Designing a minibinder against the toxin CcdB

The binder covers a patch of CcdB where short strands meet loops and a small helix. Leucine, isoleucine, valine and proline provide nonpolar surface there, with exposed backbone and charged side chains among them. The target comes from Sphingomonadales, and the binder is a helical protein of 84 residues.

Target sequence: MARFGVYLLPNGGLVLDCQSDHVDNVGTRLVVPLLPPDDMPAGLPALHPCFDIEGKRLMMATHLAGAVHSRLLKQPVSMLHHHQDRIMRALDILLTGF

Starting binder: SSRIDVLQELLREARRVFGSPPEEFEEALRRFLRRAAERLRAAGFSFEEVYSIMELFEELIPDPRKRAIFRRVLREVLRELEEQ

The two are predicted to dock like this:
Amino acid sequence: MARFGVYLLPNGGLVLDCQSDHVDNVGTRLVVPLLPPDDMPAGLPALHPCFDIEGKRLMMATHLAGAVHSRLLKQPVSMLHHHQDRIMRALDILLTGF
Amino acid sequence: SSRIDVLQELLREARRVFGSPPEEFEEALRRFLRRAAERLRAAGFSFEEVYSIMELFEELIPDPRKRAIFRRVLREVLRELEEQ
Repeated sequence: MARFGVYLLPNGGLVLDCQSDHVDNVGTRLVVPLLPPDDMPAGLPALHPCFDIEGKRLMMATHLAGAVHSRLLKQPVSMLHHHQDRIMRALDILLTGF
Repeated sequence: SSRIDVLQELLREARRVFGSPPEEFEEALRRFLRRAAERLRAAGFSFEEVYSIMELFEELIPDPRKRAIFRRVLREVLRELEEQ
């Protein structure tokens, strides 16, 4: 598992690992679902950034952030390190409103 | 098709295979895991990545007896691939 890794869950959903690699012993990781862009909520585009991942356009559904068991995050299908500023911006909006 | 597409297709196929009648389960599983390994390798996943991804399929199997069969068959299939 690694921060900003994209993982496929057993339910078929894709998630983005947003948790620091320094906090890796607690048994869970904070993840955000990556969904088709059709479902964007109105009014806060920076809350729901879109990325091109393995040839697919996917939206970070930041309002659906949650925890998954770390054992489910073994092999990333992609890494989004190069988008860290947009990812962190979305989380800041969720958590602080700014 | 992308690596994500291959993975999502395999998960859908896995759900069907894991619902097989008990008398057909082991053979259907073996055929599925061989095909899945081939498709993942063709999509650019390494042998170690294939092993990790196929372990994820185990999460779809609640029955402990089927999970035990899964682990045994997976080891056999991956050993076959290493020998090639």

All structures and outcomes described here are a model's predictions, and none has been checked by experiment.

At the start, the binder's first helix lays Ile4 against target Leu14, Ile53 and Val77 and pairs Asp5 with target Lys56. Its third helix runs past target Pro10, Leu72 and Gln75. Every mutation is in the binder, and each mutant is built from and compared with the working design, the best one so far.

What happens to predicted affinity when p.Gln8Leu/p.Glu59Ile is introduced? It falls sharply. Binder Gln8 lies against target Leu8, while Glu59 rests on target Pro10 and Leu72 and forms a salt bridge with Arg71. The mutant has no reliable placement on the target. Isoleucine cannot make that salt bridge, but either mutation could be responsible.

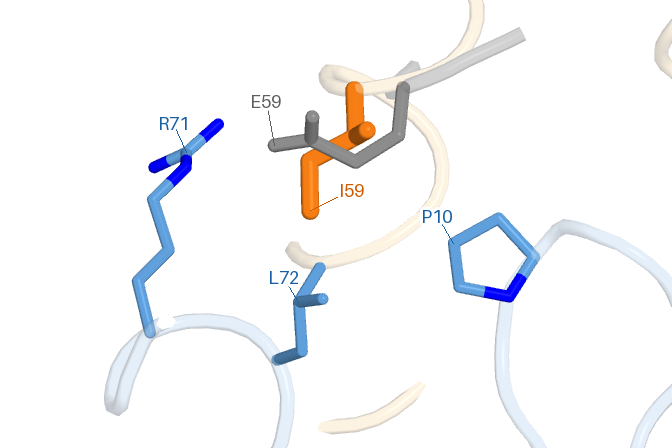
The site of p.Glu59Ile with target Pro10, Arg71 and Leu72, showing the old side chain in gray, the new one in orange and target residues in blue. In every panel, a dashed line is a polar contact in that particular model; the discussion ignores those that don't recur across predictions.

Is p.Arg15Leu tolerated without loss of predicted affinity? No, affinity is expected to drop. Arg15, in the first helix, donates a hydrogen bond to the backbone of target Pro10. A leucine side chain has no donor, which may be why the model cannot settle on a binding position.

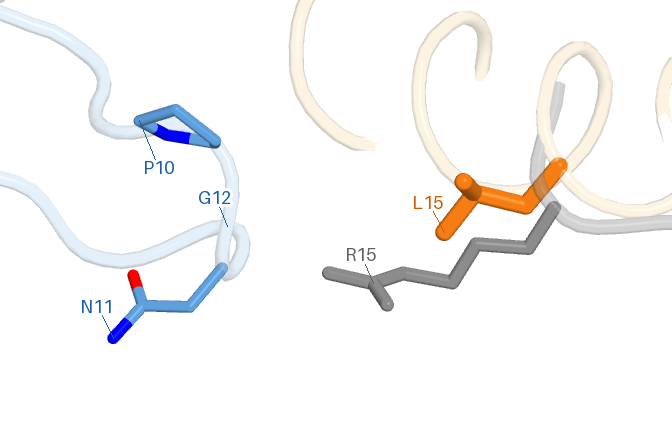
A close view of p.Arg15Leu with target Pro10, Asn11 and Gly12.

How does predicted affinity change with p.Arg15Met? It falls, and the placement is again uncertain. Methionine is long and flexible like arginine but cannot supply the hydrogen bond to target Pro10, so reach alone seems insufficient.

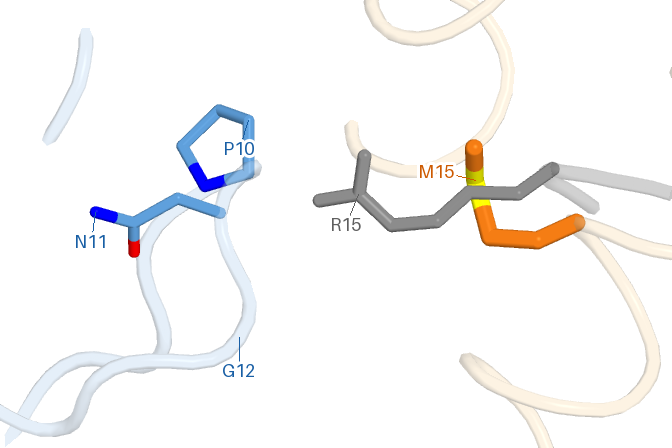
A close view of p.Arg15Met with target Pro10, Asn11 and Gly12.

Compared with the working design, does p.Ser52Gly/p.Leu56Thr/p.Leu60Asn bind better? Yes, predicted binding improves, and this becomes the working design. All three sites lie in the third helix. Gly52, like the serine, only grazes target Gln75. Both leucines sat against target Pro10; Thr56 now just brushes it and Leu8, while Asn60 keeps the contact and adds a hydrogen bond to its backbone. That bond is a plausible benefit, though the mutations are not tested separately. Elsewhere, binder Ser2 gains target Gly55, Ile4 leaves target Val77, Leu7 leaves target Leu8, and Glu49 loses its hydrogen bond to target Gln75.

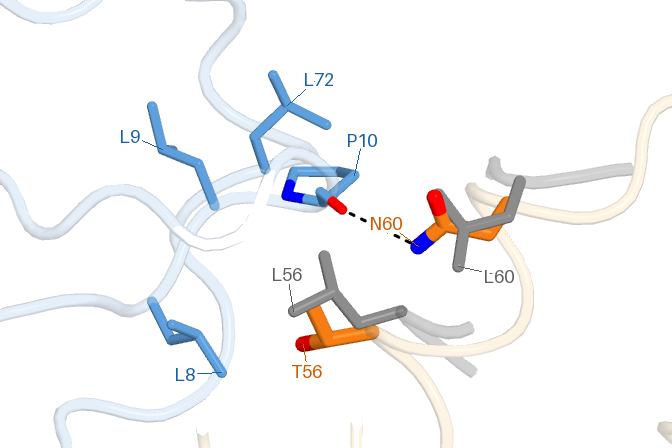
The sites of p.Leu56Thr/p.Leu60Asn with target Leu8, Leu9, Pro10 and Leu72.

What does p.Gln8Lys/p.Glu55Lys/p.Glu59Gln do to predicted affinity? It lowers it greatly, leaving no dependable model of the complex. In the working design, Gln8 hydrogen bonds to the backbone of target Gly12, Glu55 skims target Lys74, and Glu59 pairs with target Arg71. Removing acids and adding lysines probably suits this positively charged edge poorly.

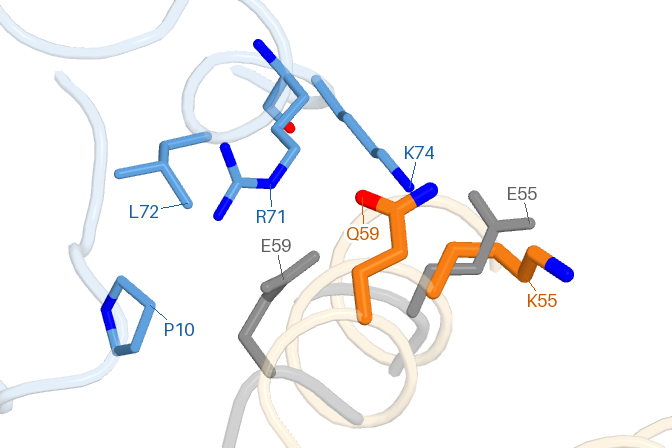
The sites of p.Glu55Lys/p.Glu59Gln with target Pro10, Arg71, Leu72 and Lys74, with the mutant overlaid on the earlier design's pose.

Can the binder take p.Arg3Gln/p.Glu59Leu and keep its predicted affinity? No, the computed loss is large. Arg3, at the start of the first helix, forms a salt bridge with target Glu54, as Glu59 does with target Arg71. The neutral replacements can make neither, a likely reason that no convincing binding position emerges.

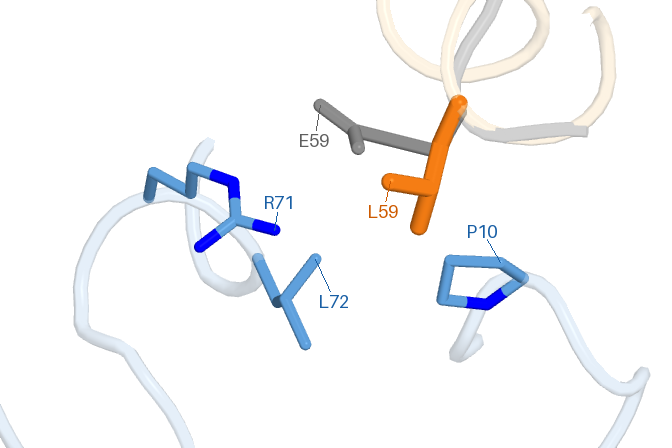
The site of p.Glu59Leu with target Pro10, Arg71 and Leu72, with the mutant overlaid on the earlier design's pose.

What change in predicted affinity follows p.Leu7Asn/p.Arg15Met? It falls steeply, and the placement is unresolved. Binder Leu7 covers target Val77, and Arg15 now hydrogen bonds to the backbone of both target Pro10 and Asn11. Met15 was already unfavorable alone, and a polar asparagine facing valine may add to the cost.

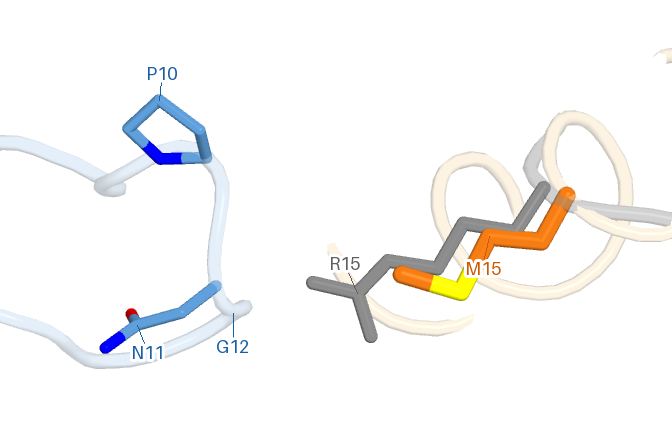
The site of p.Arg15Met with target Pro10, Asn11 and Gly12, with the mutant overlaid on the earlier design's pose.

Does p.Pro62Glu improve on the working design? Yes, modelled binding improves, and the mutation is carried forward. Position 62 lies in a loop after the third helix, where neither residue makes steady contact with the target. Binder Leu11 even loses touch with target Leu8, so the contacts do not explain the gain.

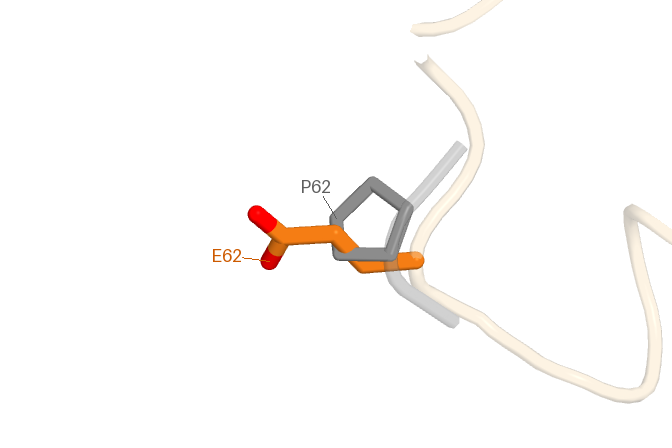
A close view of p.Pro62Glu, with no target residue near enough to be drawn.

What happens to predicted affinity with p.Ser2Thr/p.Ile53Leu? It falls a long way. Thr2, ahead of the first helix, lies on target Gly55 as serine did, and Leu53 presses on target Gln75, which isoleucine only grazed. Binder Leu7 and Leu11 gain target Leu8, and Asn60 gains a hydrogen bond to target Arg71. However, Thr56 and Glu59 come away from target Pro10, and Glu59 from Leu72 too. The third helix may sit less well despite the new contacts.

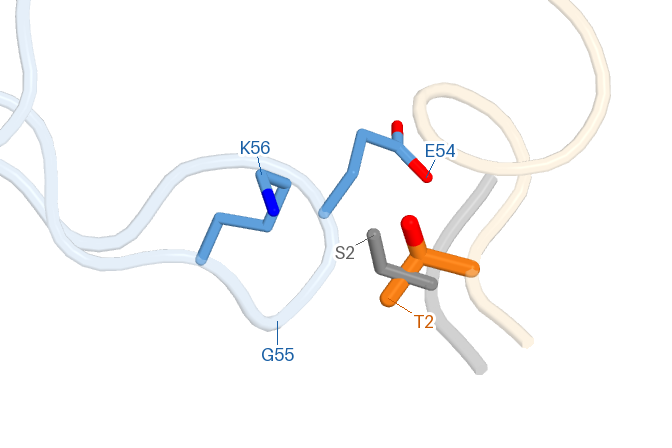
A close view of p.Ser2Thr with target Glu54, Gly55 and Lys56.

Is p.Glu55Lys/p.Phe57Trp tolerated? No, much predicted affinity is lost, and the model finds no trustworthy fit. Glu55 and Phe57, in the third helix, only brush target Lys74 and Leu8, respectively. Lysine may repel Lys74, or the bulkier tryptophan may disturb the binder's own packing.

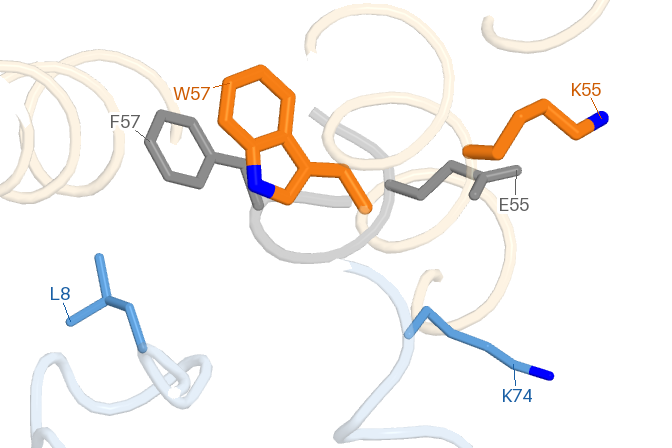
The sites of p.Glu55Lys/p.Phe57Trp with target Leu8 and Lys74.

How does predicted affinity respond to p.Glu49Leu/p.Glu59Asp? It rises, making this the working design. Leu49, in the third helix, rests on target Gln75 as the glutamate did. The shorter Asp59 keeps target Pro10 and a salt bridge to Lys74 that Glu59 also made in the previous design, but gives up Leu72 and Arg71. Binder Thr56 leaves target Pro10. Meanwhile, Ser2 reaches target Lys56, Leu11 regains target Leu8, and Arg3 forms a backbone-to-backbone hydrogen bond with target Glu54, suggesting a better seated first helix.

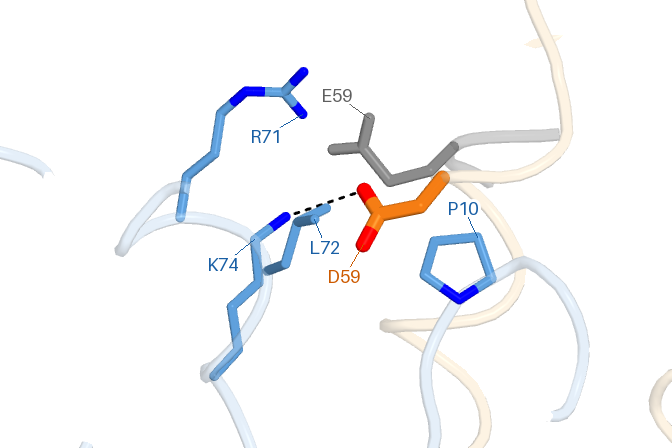
A close view of p.Glu59Asp with target Pro10, Arg71, Leu72 and Lys74.

Does p.Leu7Ala/p.Arg15Lys/p.Leu78Met bind better than the working design? No, predicted binding declines severely. Ala7 loses leucine's contact with target Val77 and just skims Leu8. Lys15 keeps the charge but only brushes target Pro10 and Asn11, without arginine's hydrogen bonds. Position 78, in the fourth helix, has no steady target contact either way. Binder Ser2 and Ile4 also lose target Lys56, and Arg3 loses its backbone bond, so the first helix appears to loosen.

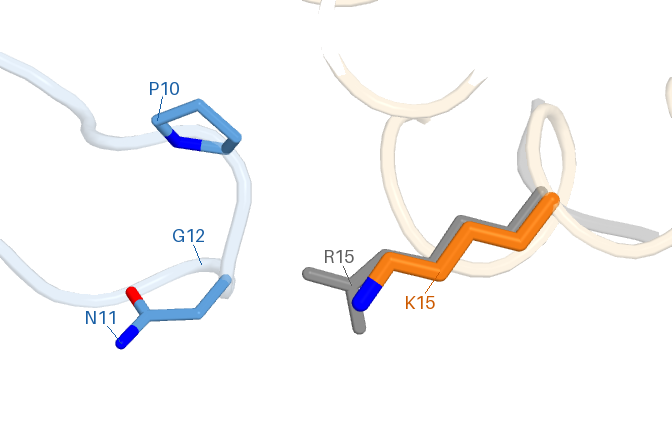
A close view of p.Arg15Lys with target Pro10, Asn11 and Gly12.

What happens to predicted affinity when p.Arg3Tyr/p.Asp59Gln/p.Asn60Glu is introduced? It drops heavily, and the binder's position becomes uncertain. The new residues cannot reproduce the salt bridges from Arg3 to target Glu54 and from Asp59 to target Lys74. Nor can a charged glutamate donate Asn60's hydrogen bond to target Pro10. Any of these could contribute.

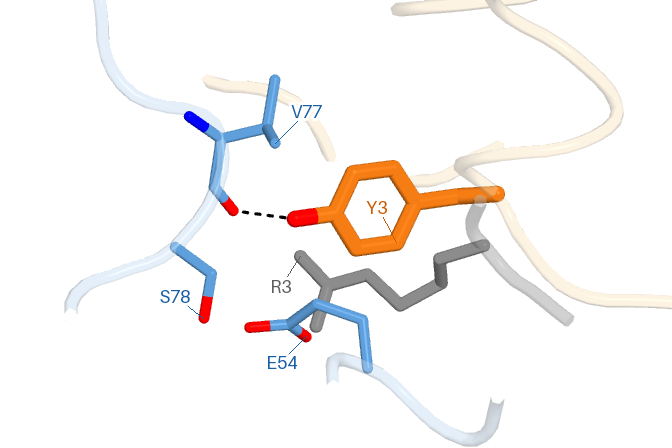
A close view of p.Arg3Tyr with target Glu54, Val77 and Ser78.

Is predicted affinity preserved with p.Asp59Glu/p.Arg75Glu? No, it falls. Glu59 keeps target Pro10 and Lys74 and restores the salt bridge to Arg71, while position 75, in the fourth helix, has no lasting target contact. Binder Leu49 gains target Val77 and Thr56 gains target Pro10, but nonpolar contacts disappear between binder Ile4 and target Ile53, binder Leu11 and target Leu8, and binder Ile53 and target Val77.

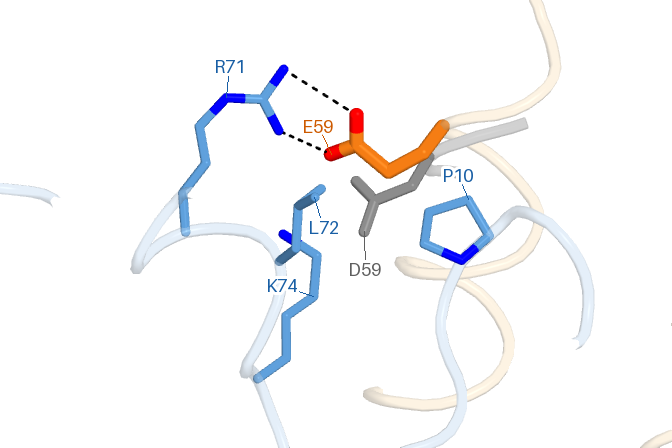
A close view of p.Asp59Glu with target Pro10, Arg71, Leu72 and Lys74.

How does predicted affinity change with p.Asp59Glu alone? It falls, so aspartate is favored in this background. Glu59 again pairs with target Arg71 and Lys74, binder Leu49 and Thr56 make the same gains, and Glu55 settles against target Lys74. Yet binder Leu11 and Ile53 again lose target Leu8 and Val77. The longer acid may shift the binder, trading useful nonpolar packing for an exposed salt bridge.

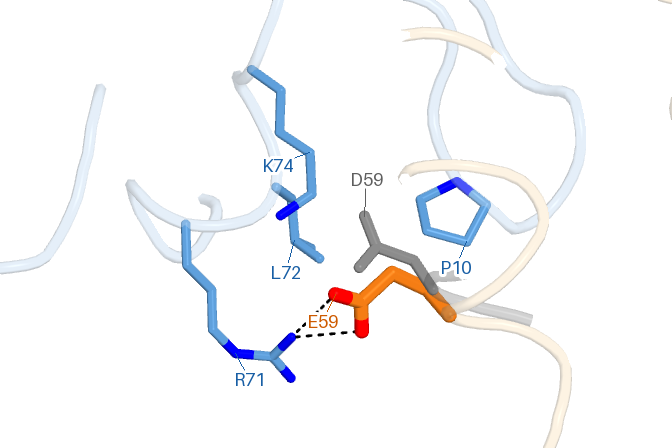
The site of p.Asp59Glu with target Pro10, Arg71, Leu72 and Lys74.

Compared with the working design, is binding improved by p.Gln8Val/p.Gly52Leu/p.Asp59Glu? No, predicted binding is far weaker, with no reliable placement. Glu59 alone costs less than this. Valine cannot make Gln8's hydrogen bond to target Gly12, and leucine may crowd target Gln75, which Gly52 only grazes.

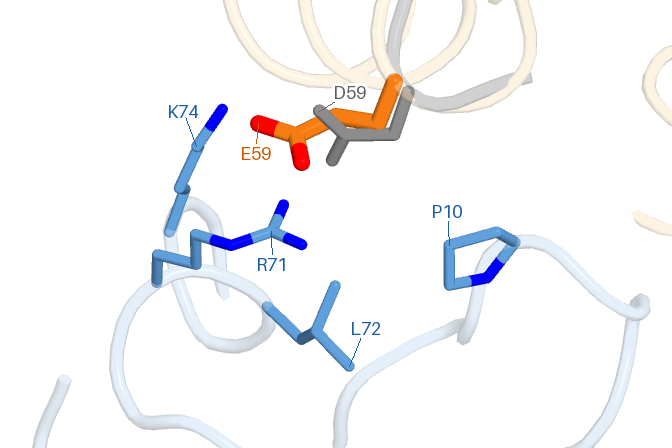
The site of p.Asp59Glu with target Pro10, Arg71, Leu72 and Lys74, with the mutant overlaid on the earlier design's pose.

What does p.Ser2Gly/p.Leu49Asp/p.Asn60Ala do to predicted affinity? It lowers it sharply. Gly2 gives up target Gly55 and Lys56 and just brushes Glu54. Asp49 trades packing on target Gln75 for a hydrogen bond, and Ala60 touches target Pro10 without bonding to its backbone. Binder Glu55 and Thr56 gain target Lys74 and Pro10, but Arg15 loses its bond to target Asn11 and binder Ile53 leaves target Val77. A weaker hold on the Pro10 loop may be part of the cause.

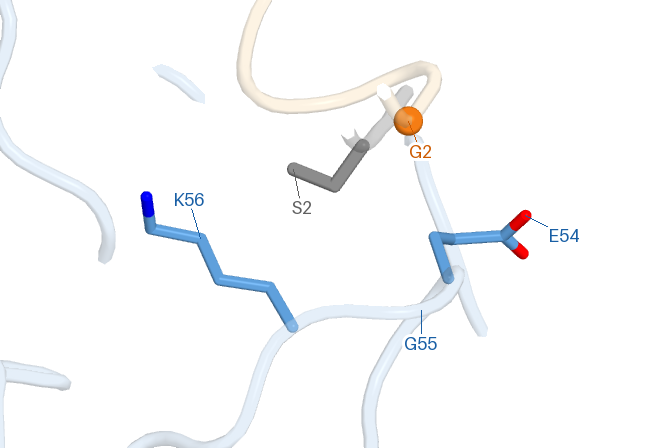
A close view of p.Ser2Gly with target Glu54, Gly55 and Lys56.

Is p.Arg15Ile tolerated without loss of predicted affinity? No, affinity is expected to fall. Ile15 hardly reaches target Pro10, and arginine's hydrogen bonds to Pro10 and Asn11 are gone. As with leucine and methionine, a nonpolar side chain seems a poor partner for this exposed backbone.

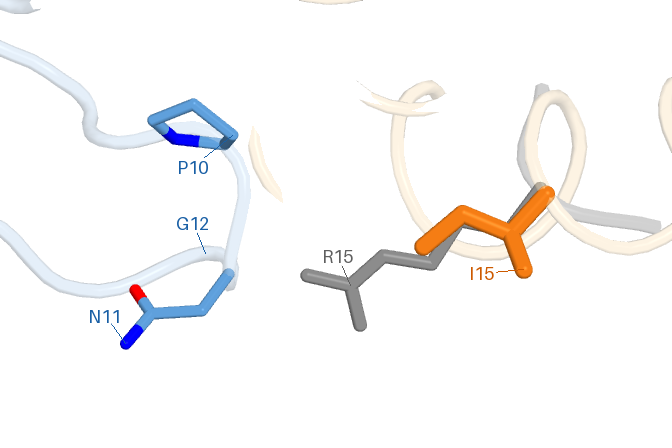
A close view of p.Arg15Ile with target Pro10, Asn11 and Gly12.

The best design overall carries p.Glu49Leu/p.Ser52Gly/p.Leu56Thr/p.Glu59Asp/p.Leu60Asn/p.Pro62Glu. It is predicted to bind far better than the starting binder, and its interface is modelled with confidence.

Final binder: SSRIDVLQELLREARRVFGSPPEEFEEALRRFLRRAAERLRAAGFSFELVYGIMETFEDNIEDPRKRAIFRRVLREVLRELEEQ

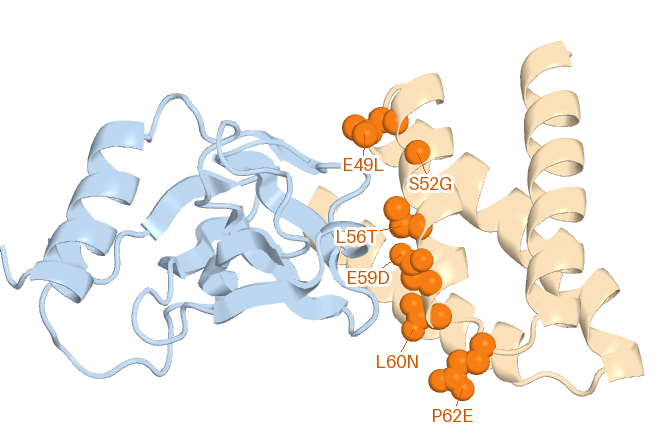
The whole final complex, with the target in pale blue, the binder in pale orange and side chains that differ from the start as orange spheres.

The predictions favor a binder that offers hydrogen bonds to the backbone of target Pro10, Asn11 and Gly12. Arg15 has the clearest support, and Gln8 and Asn60 fit the same pattern, though they change only alongside other residues. Nonpolar side chains cover the neighboring surface: binder Ile4 on target Leu14 and Ile53, binder Leu7 and Ile53 on target Val77, and binder Leu11 on target Leu8 and Pro10. At the edges, the favored design matches charges, with Arg3 against target Glu54, Asp5 against target Lys56 and the short acid Asp59 against target Lys74. Glu62 also helps, for reasons the contacts leave open.

The predictions argue against nonpolar residues at binder position 15 and against lengthening Asp59. Less certainly, since the evidence comes from combined mutations, they disfavor a neutral residue at 3 or 59, lysine at 55, a small or polar residue at 7, and replacing Gln8 or Asn60. An extra salt bridge is not expected to help if it costs packing on target Leu8 and Val77.